The target is a sulfurtransferase TusA family protein from a Tissierellia bacterium.

Target sequence: MMEVDVRGLSCPEPVMQVAAAIRSGAEEIVVLLSEAHSVANVKNYAIEHGYRVREATKGFDYLLTLEK

Starting antibody Fv, with its heavy (H:) and light (L:) chains each numbered sequentially: VH: EVQLQESGPGLVKPSQSLSLTCTVTGYSSSRLYDWNWLRQLPGNKLEWMGYIFYDGNTNYNPSLKRRISITRDTSKNQFFLQLNSVTTEDTATYYCAREDLRLLGAMDYWGQGTSVTVSS VL: DIQMTQTTSSLSASLGDRVTISCRASQDISGQLNWYQQKPDGTVKLLIYYGDSLESGVPSRFSGSGSGTDYSLTISNLDQDDIATYFCQQSSSSPYTFGGGTKLEIK

The predicted pose of the binder on its target:
Amino acid sequence: MMEVDVRGLSCPEPVMQVAAAIRSGAEEIVVLLSEAHSVANVKNYAIEHGYRVREATKGFDYLLTLEK
Amino acid sequence: EVQLQESGPGLVKPSQSLSLTCTVTGYSSSRLYDWNWLRQLPGNKLEWMGYIFYDGNTNYNPSLKRRISITRDTSKNQFFLQLNSVTTEDTATYYCAREDLRLLGAMDYWGQGTSVTVSS
Amino acid sequence: DIQMTQTTSSLSASLGDRVTISCRASQDISGQLNWYQQKPDGTVKLLIYYGDSLESGVPSRFSGSGSGTDYSLTISNLDQDDIATYFCQQSSSSPYTFGGGTKLEIK
Repeated sequence: MMEVDVRGLSCPEPVMQVAAAIRSGAEEIVVLLSEAHSVANVKNYAIEHGYRVREATKGFDYLLTLEK
Repeated sequence: EVQLQESGPGLVKPSQSLSLTCTVTGYSSSRLYDWNWLRQLPGNKLEWMGYIFYDGNTNYNPSLKRRISITRDTSKNQFFLQLNSVTTEDTATYYCAREDLRLLGAMDYWGQGTSVTVSS
Repeated sequence: DIQMTQTTSSLSASLGDRVTISCRASQDISGQLNWYQQKPDGTVKLLIYYGDSLESGVPSRFSGSGSGTDYSLTISNLDQDDIATYFCQQSSSSPYTFGGGTKLEIK
């Protein structure tokens, strides 16, 4: 289980941090994001790398759970 | 096994402040949790009051306006509710609960509840 | 605020029965719907999260379904331990809101 908090970060940093978590071999990843554009990019990246993605809102932020 | 326990006075006079403590045992210092306060009003009416997130940010129910404050002491595994200017309408059973971000924000552990009466 | 409606406030069923409890949101909550069991002593447990995901340690005779605004909790093979009030709750938008509860009695 790994948590990735990329709130307030600009493209491409959110995808880069998720990519690093995936490369570390994490099977479950929780991602906190502040922008819808980042959600779409992270979701697409995770799906391309074999993760199931669930999306939720969290106040004004977004949550993704990535599960292999 | 995570356990939450509410504590505080069961009787508060109108216009005073209600202060409750939630003590967490079995807690790990994970960035995966929000710490919530809720209450159950007469008629089984559950009301979410607010939470404090691992980063110290809070989110409050607008219905409580500026009467509510949630704080925490991570060194003691405790978080706190303060509700100011109470009226008899604040009589309820109060719960604390852990919200797990891995479960997409569901509250997976609740305290047993503590009854608070606001009366003259 | 998103209103959560449980139109059935109480129901009575027999041991071994299958019951379905409905919950409706006033707007689309995109599956961000949780189900809780409150026992008569006030103890609350999470049963289902994210619409249909079973919480660890909850018997598989509990199941959740639905999407958009309409959600259901199904309890199969009713057991004496299922005497409780069941609440739905949305976490899609602040403030989090709960349904009015459905009290289940076993006759």

Every structure here is computed, and every change in binding is a model's judgment of the interface, not a measurement.

What happens with L:Tyr50→Thr? This CDR-L2 tyrosine rests against the target's Arg54 and hydrogen-bonds to the backbone of its Glu55. Predicted affinity falls sharply, and the model cannot place the antibody with confidence. Threonine keeps a hydroxyl but probably lacks the reach and flat surface for either job. The starting design remains the baseline.

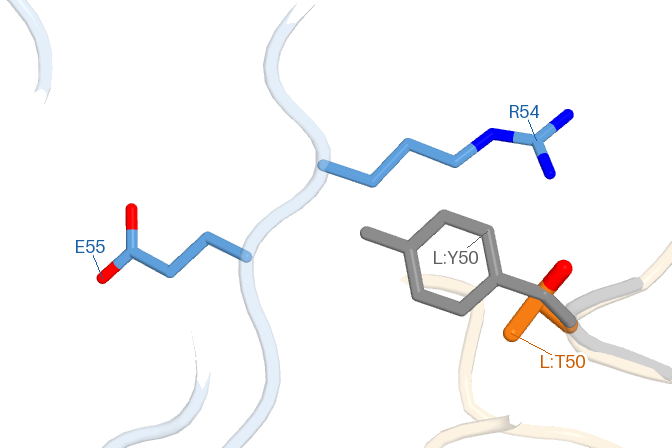
L:Tyr50→Thr, laid onto the baseline's pose near Arg54 and Glu55, with the old side chain gray, the new one orange and target residues blue. In every panel, a dashed line is a polar contact in that particular model; the text follows the consensus of the predictions, so the two can differ.

How does H:Leu104→Ser fare? In CDR-H3, the leucine lies against the target's Arg54, Ala56 and Thr65. The variant is expected to be a much weaker binder and is dropped. No reliable pose emerges, perhaps because a small polar side chain leaves this patch of strand uncovered.

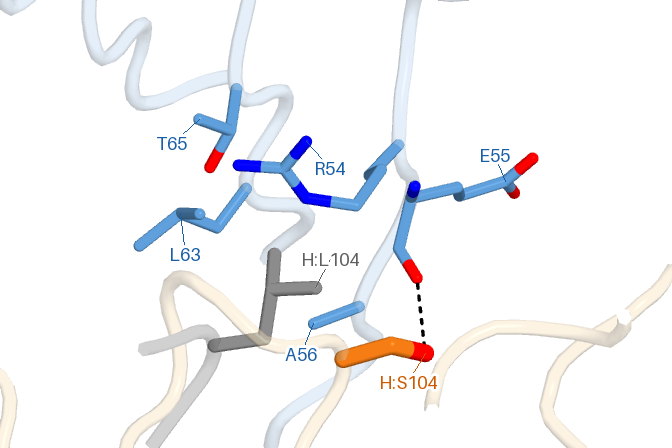
H:Leu104→Ser with the target's Arg54, Glu55, Ala56, Leu63 and Thr65.

What does H:Tyr51→Glu do in CDR-H2, where the tyrosine both touches and hydrogen-bonds to the target's Lys58? The modelled interface deteriorates badly, so the tyrosine stays. Glutamate does form a salt bridge with Lys58, but contacts shift elsewhere. H:Arg31 meets the target's Asp5 and L:Asp52 pairs with its Arg54, while H:Leu32, H:Phe53 and H:Tyr54 lose the target's Met1, Leu32 and Asp5, respectively. The lysine already pairs with H:Asp34 and H:Glu99, so another acid may crowd like charges while removing a useful ring.

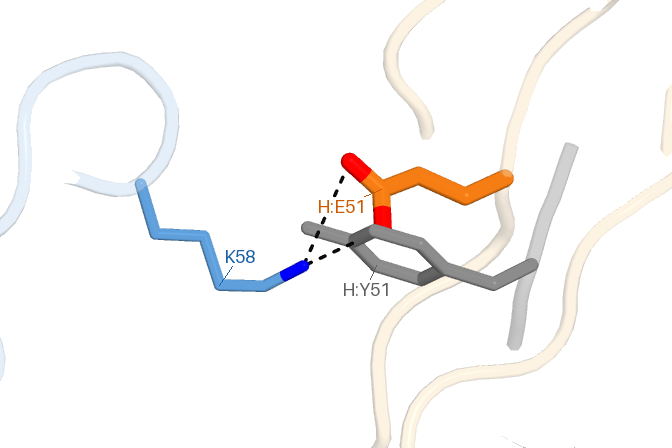
H:Tyr51→Glu beside the target's Lys58.

What follows from L:Ser92→Gly? The backbone of this CDR-L3 serine hydrogen-bonds to the target's Thr57. Predicted binding is essentially unchanged, and the baseline stands. Glycine makes the same bond, which suggests that the side chain contributes little.

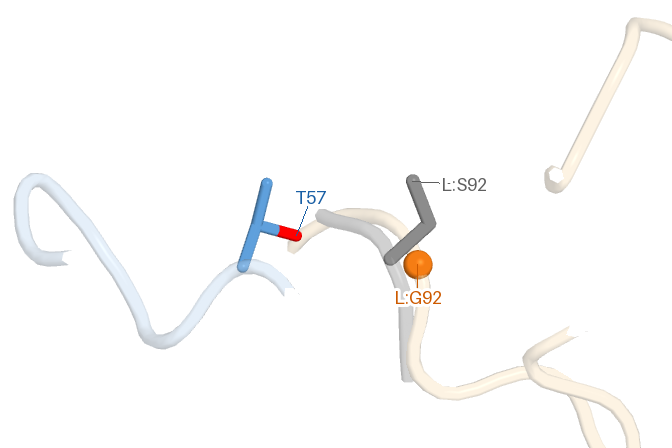
L:Ser92→Gly beside the target's Thr57.

How about L:Tyr50→Ile, at the tyrosine that meets the target's Arg54 and Glu55 backbone? This edit is predicted to weaken binding greatly and is set aside. As with threonine, the pose is uncertain. Hydrophobic bulk alone seems insufficient, though these variants cannot separate the value of the ring from that of its hydroxyl.

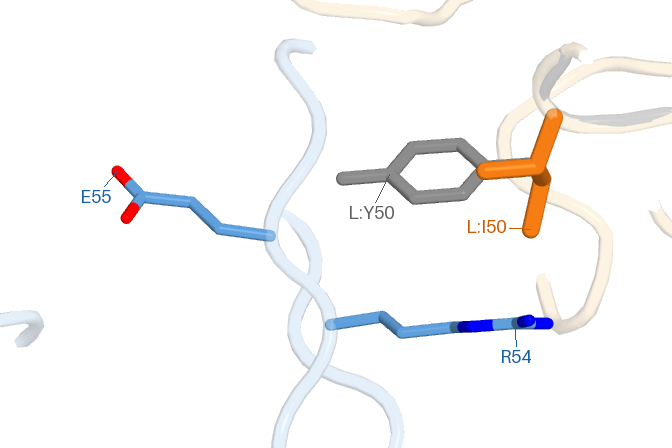
L:Tyr50→Ile, laid onto the baseline's pose, with the target's Arg54 and Glu55.

What comes of L:Ser94→Leu, at a CDR-L3 serine with no consistent target contact? Predicted affinity rises sharply, and this variant becomes the baseline. Leucine settles against the target's Gly59, although H:Leu32 loses touch with the target's Met1 and H:Leu101 with the target's Leu32. Glycine leaves its loop backbone exposed, and a longer nonpolar side chain plausibly gains by covering it.

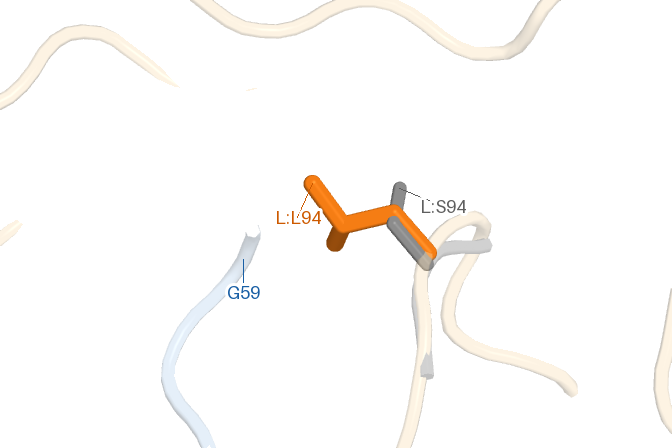
L:Ser94→Leu beside the target's Gly59.

Where does H:Leu104→Val lead? In the new baseline, this leucine covers the target's Arg54, Ala56, Leu63 and Thr65. Predicted binding is greatly reduced, and leucine is retained. Valine only grazes Ala56 and Leu63. It is nonpolar too, but shorter and branched nearer the backbone, so reach and shape probably matter here.

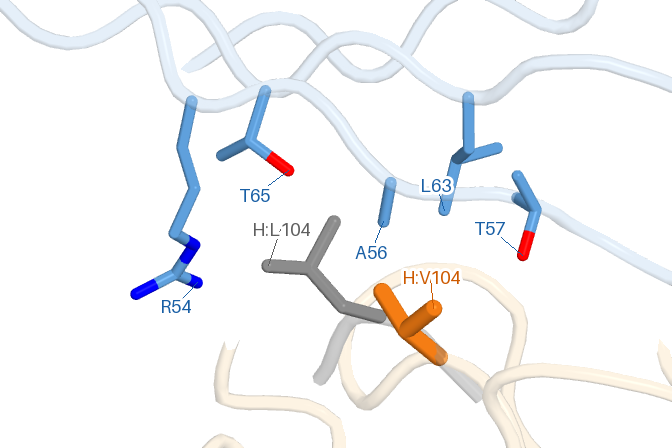
H:Leu104→Val with the target's Arg54, Ala56, Thr57, Leu63 and Thr65.

What is the effect of H:Asp34→Pro, at a CDR-H1 aspartate that forms a salt bridge with the target's Lys58? The model expects a far weaker binder, and the edit is discarded. It finds no dependable pose. Proline removes the charge and also constrains the backbone, and either could be responsible.

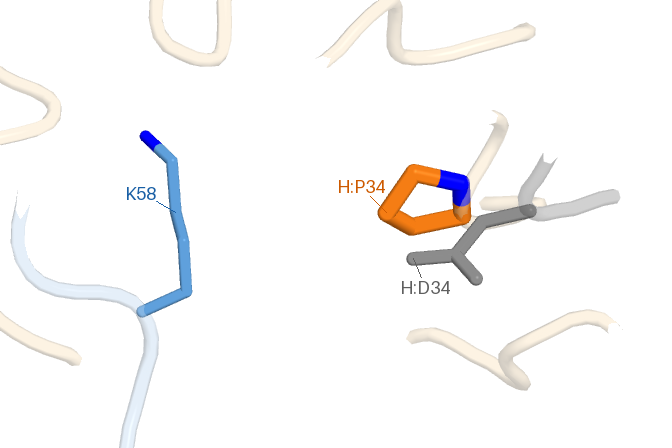
H:Asp34→Pro beside the target's Lys58.

What about L:Tyr49→Ile, at a framework tyrosine that only brushes the target's Arg54? The modelled interface deteriorates severely, leaving the baseline as it is. The antibody has no well-defined placement. So faint a contact does not explain this, but the ring may support the neighbouring binding loops.

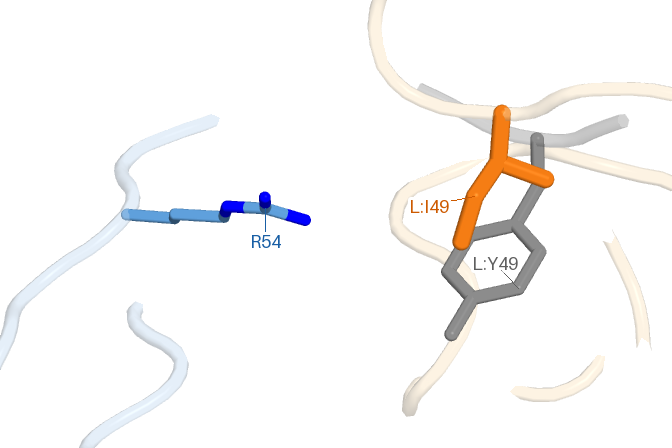
L:Tyr49→Ile near the target's Arg54.

How does H:Leu104→Thr play out against the target's Arg54, Ala56, Leu63 and Thr65, which the leucine covers? Predicted affinity falls steeply, and the edit is not kept. The model again settles on no convincing pose. Serine, valine and threonine are all shorter than leucine, pointing to a need for enough nonpolar length to span this patch.

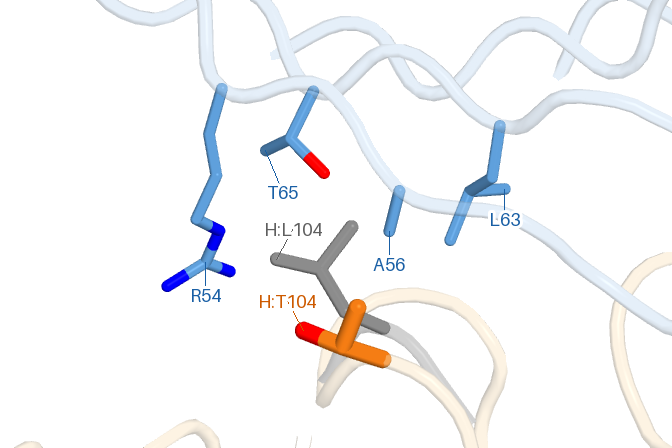
H:Leu104→Thr with the target's Arg54, Ala56, Leu63 and Thr65.

What changes with H:Leu32→Phe? This CDR-H1 leucine touches the target's Glu3 and hydrogen-bonds to it through the backbone. Predicted binding is improved, and the edit joins L:Leu94 in the baseline. Phenylalanine keeps both interactions and extends across the target's Val4, Asp5, Val30 and Leu32. H:Arg31 gains a hydrogen bond to the Glu3 backbone and H:Phe53 now touches the target's Lys58, while H:Glu99 and L:Tyr96 lose their bonds to that lysine. The broad ring probably fills this partly hydrophobic strand surface more completely.

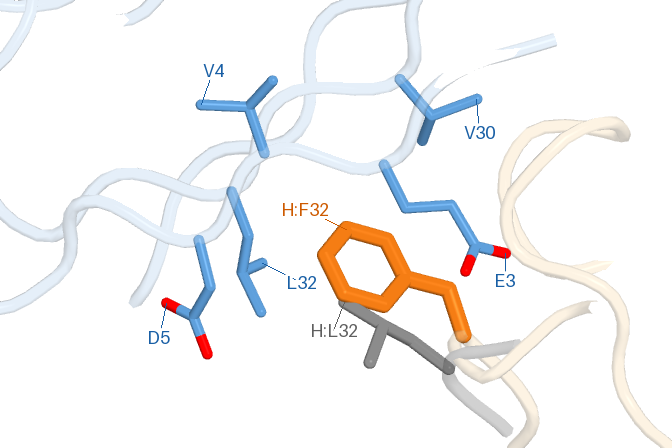
H:Leu32→Phe with the target's Glu3, Val4, Asp5, Val30 and Leu32.

What does H:Asp55→Thr bring, at a CDR-H2 aspartate salt-bridged to the target's Arg7? It is predicted to weaken binding considerably, so aspartate stays. Threonine makes no lasting contact. Nearby, H:Arg31 trades its bonds with the target's Glu3 for a salt bridge with Asp5, while H:Ser30 picks up Glu3 and H:Tyr51 leans on the target's Lys58. The charge pair with Arg7 may therefore help hold this edge of the interface in register.

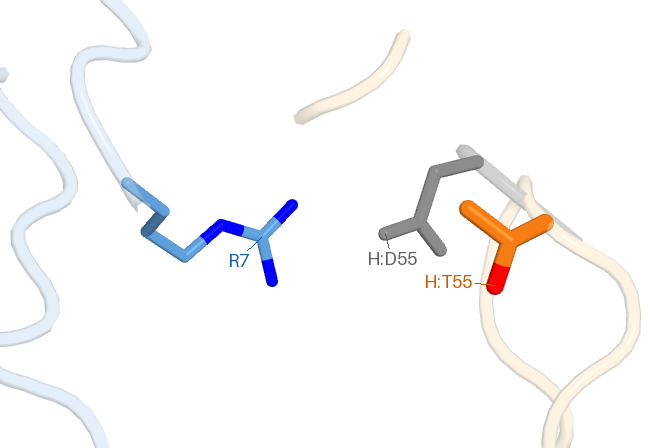
H:Asp55→Thr near the target's Arg7.

What results from L:Tyr49→Glu, where the tyrosine lightly touches the target's Arg54? Predicted binding is much reduced, and the baseline holds. Despite the opposite charges, glutamate forms no stable contact, and H:Arg102 loses its packing and salt bridge with the target's Glu28. Together with the isoleucine result, this hints that the ring helps position CDR-H3.

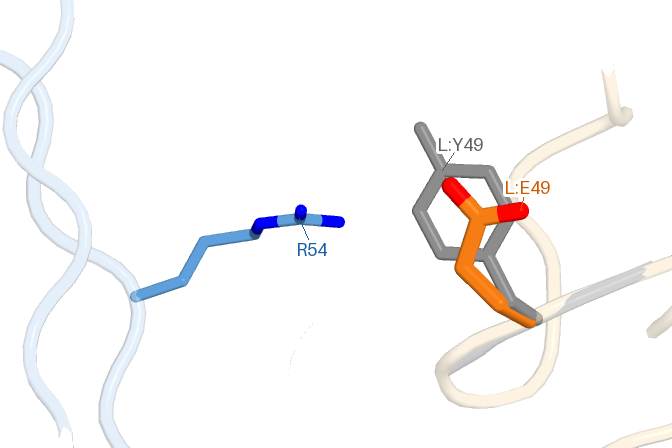
L:Tyr49→Glu near the target's Arg54.

How does the design respond to L:Ser92→Arg, at the serine whose backbone bonds to the target's Thr57? Predicted affinity stays about level, and serine is retained. Arginine preserves the backbone bond and adds no contact. Since glycine behaves similarly, side-chain size and charge appear to matter little here.

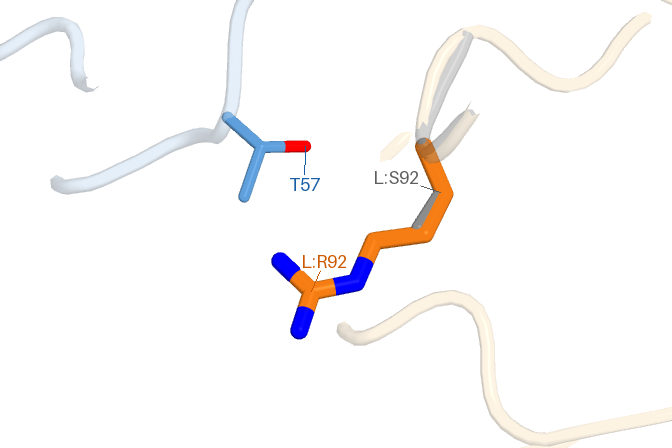
L:Ser92→Arg beside the target's Thr57.

And L:Gln32→His? The CDR-L1 glutamine lies against the target's Ala56 and hydrogen-bonds to both the backbone and side chain of its Thr57. The modelled interface deteriorates markedly, and the edit goes no further. Histidine still touches Ala56 but bonds to the target's Glu55 backbone instead. L:Tyr50 loses its own bond to that backbone, L:Ser92 lets go of Thr57, and H:Leu104 leaves Ala56. A rigid ring apparently cannot reproduce the amide's bonding geometry and unsettles its neighbours.

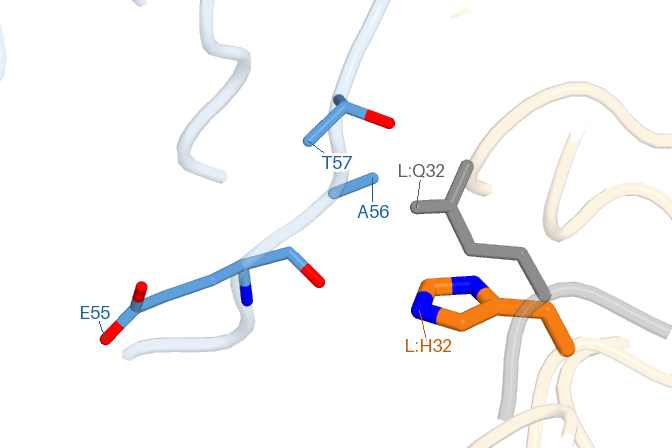
L:Gln32→His with the target's Glu55, Ala56 and Thr57.

What happens with L:Tyr49→Trp, at the framework tyrosine skimming the target's Arg54? Predicted binding is about the same, so the baseline keeps tyrosine. Tryptophan lies more fully against Arg54, with no evident benefit. Its acceptance, where isoleucine and glutamate fare poorly, suggests that the position needs an aromatic ring more than extra contact.

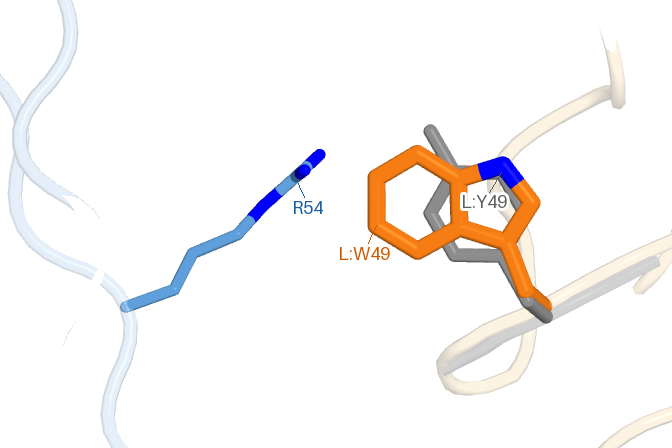
L:Tyr49→Trp beside the target's Arg54.

The best design overall carries L:Ser94→Leu and H:Leu32→Phe. Its interface is modelled with confidence, and it is expected to be a much stronger binder than the starting antibody.

Final sequence: VH: EVQLQESGPGLVKPSQSLSLTCTVTGYSSSRFYDWNWLRQLPGNKLEWMGYIFYDGNTNYNPSLKRRISITRDTSKNQFFLQLNSVTTEDTATYYCAREDLRLLGAMDYWGQGTSVTVSS VL: DIQMTQTTSSLSASLGDRVTISCRASQDISGQLNWYQQKPDGTVKLLIYYGDSLESGVPSRFSGSGSGTDYSLTISNLDQDDIATYFCQQSSSLPYTFGGGTKLEIK

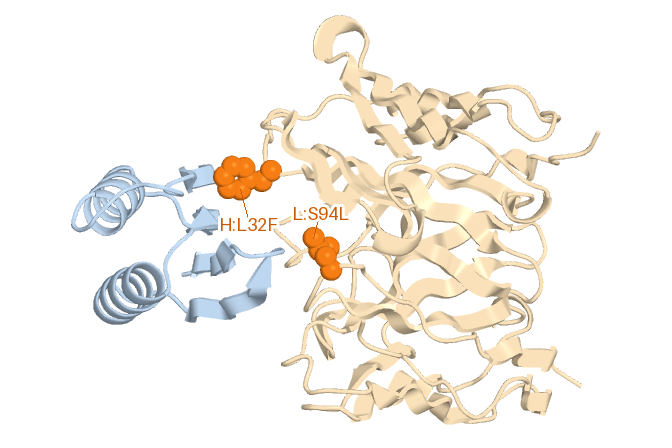
The final complex, with the target pale blue, the binder pale orange and the side chains that differ from the start as orange spheres.

Against this target, the predictions favor side chains large enough to cover its exposed strands and adjoining loop. That means phenylalanine at H:32 over the target's Glu3 to Asp5, Val30 and Leu32; leucine at H:104 over its Arg54, Ala56, Leu63 and Thr65; and leucine at L:94 against its Gly59.

Around that packing, they favor specific polar partners: H:Asp34 and H:Tyr51 for the target's Lys58, H:Asp55 for its Arg7, L:Gln32 for its Thr57, and L:Tyr50 for its Arg54 and Glu55 backbone. L:49 appears to need an aromatic ring, while L:92, which bonds through its backbone, tolerates very different side chains.

The predictions argue against shortening H:Leu104, putting proline at H:34, removing the charge at H:55 or exchanging the L:32 amide for histidine. They also disfavor replacing these tyrosines with small or branched residues, or with an acid simply because a positive target residue lies nearby.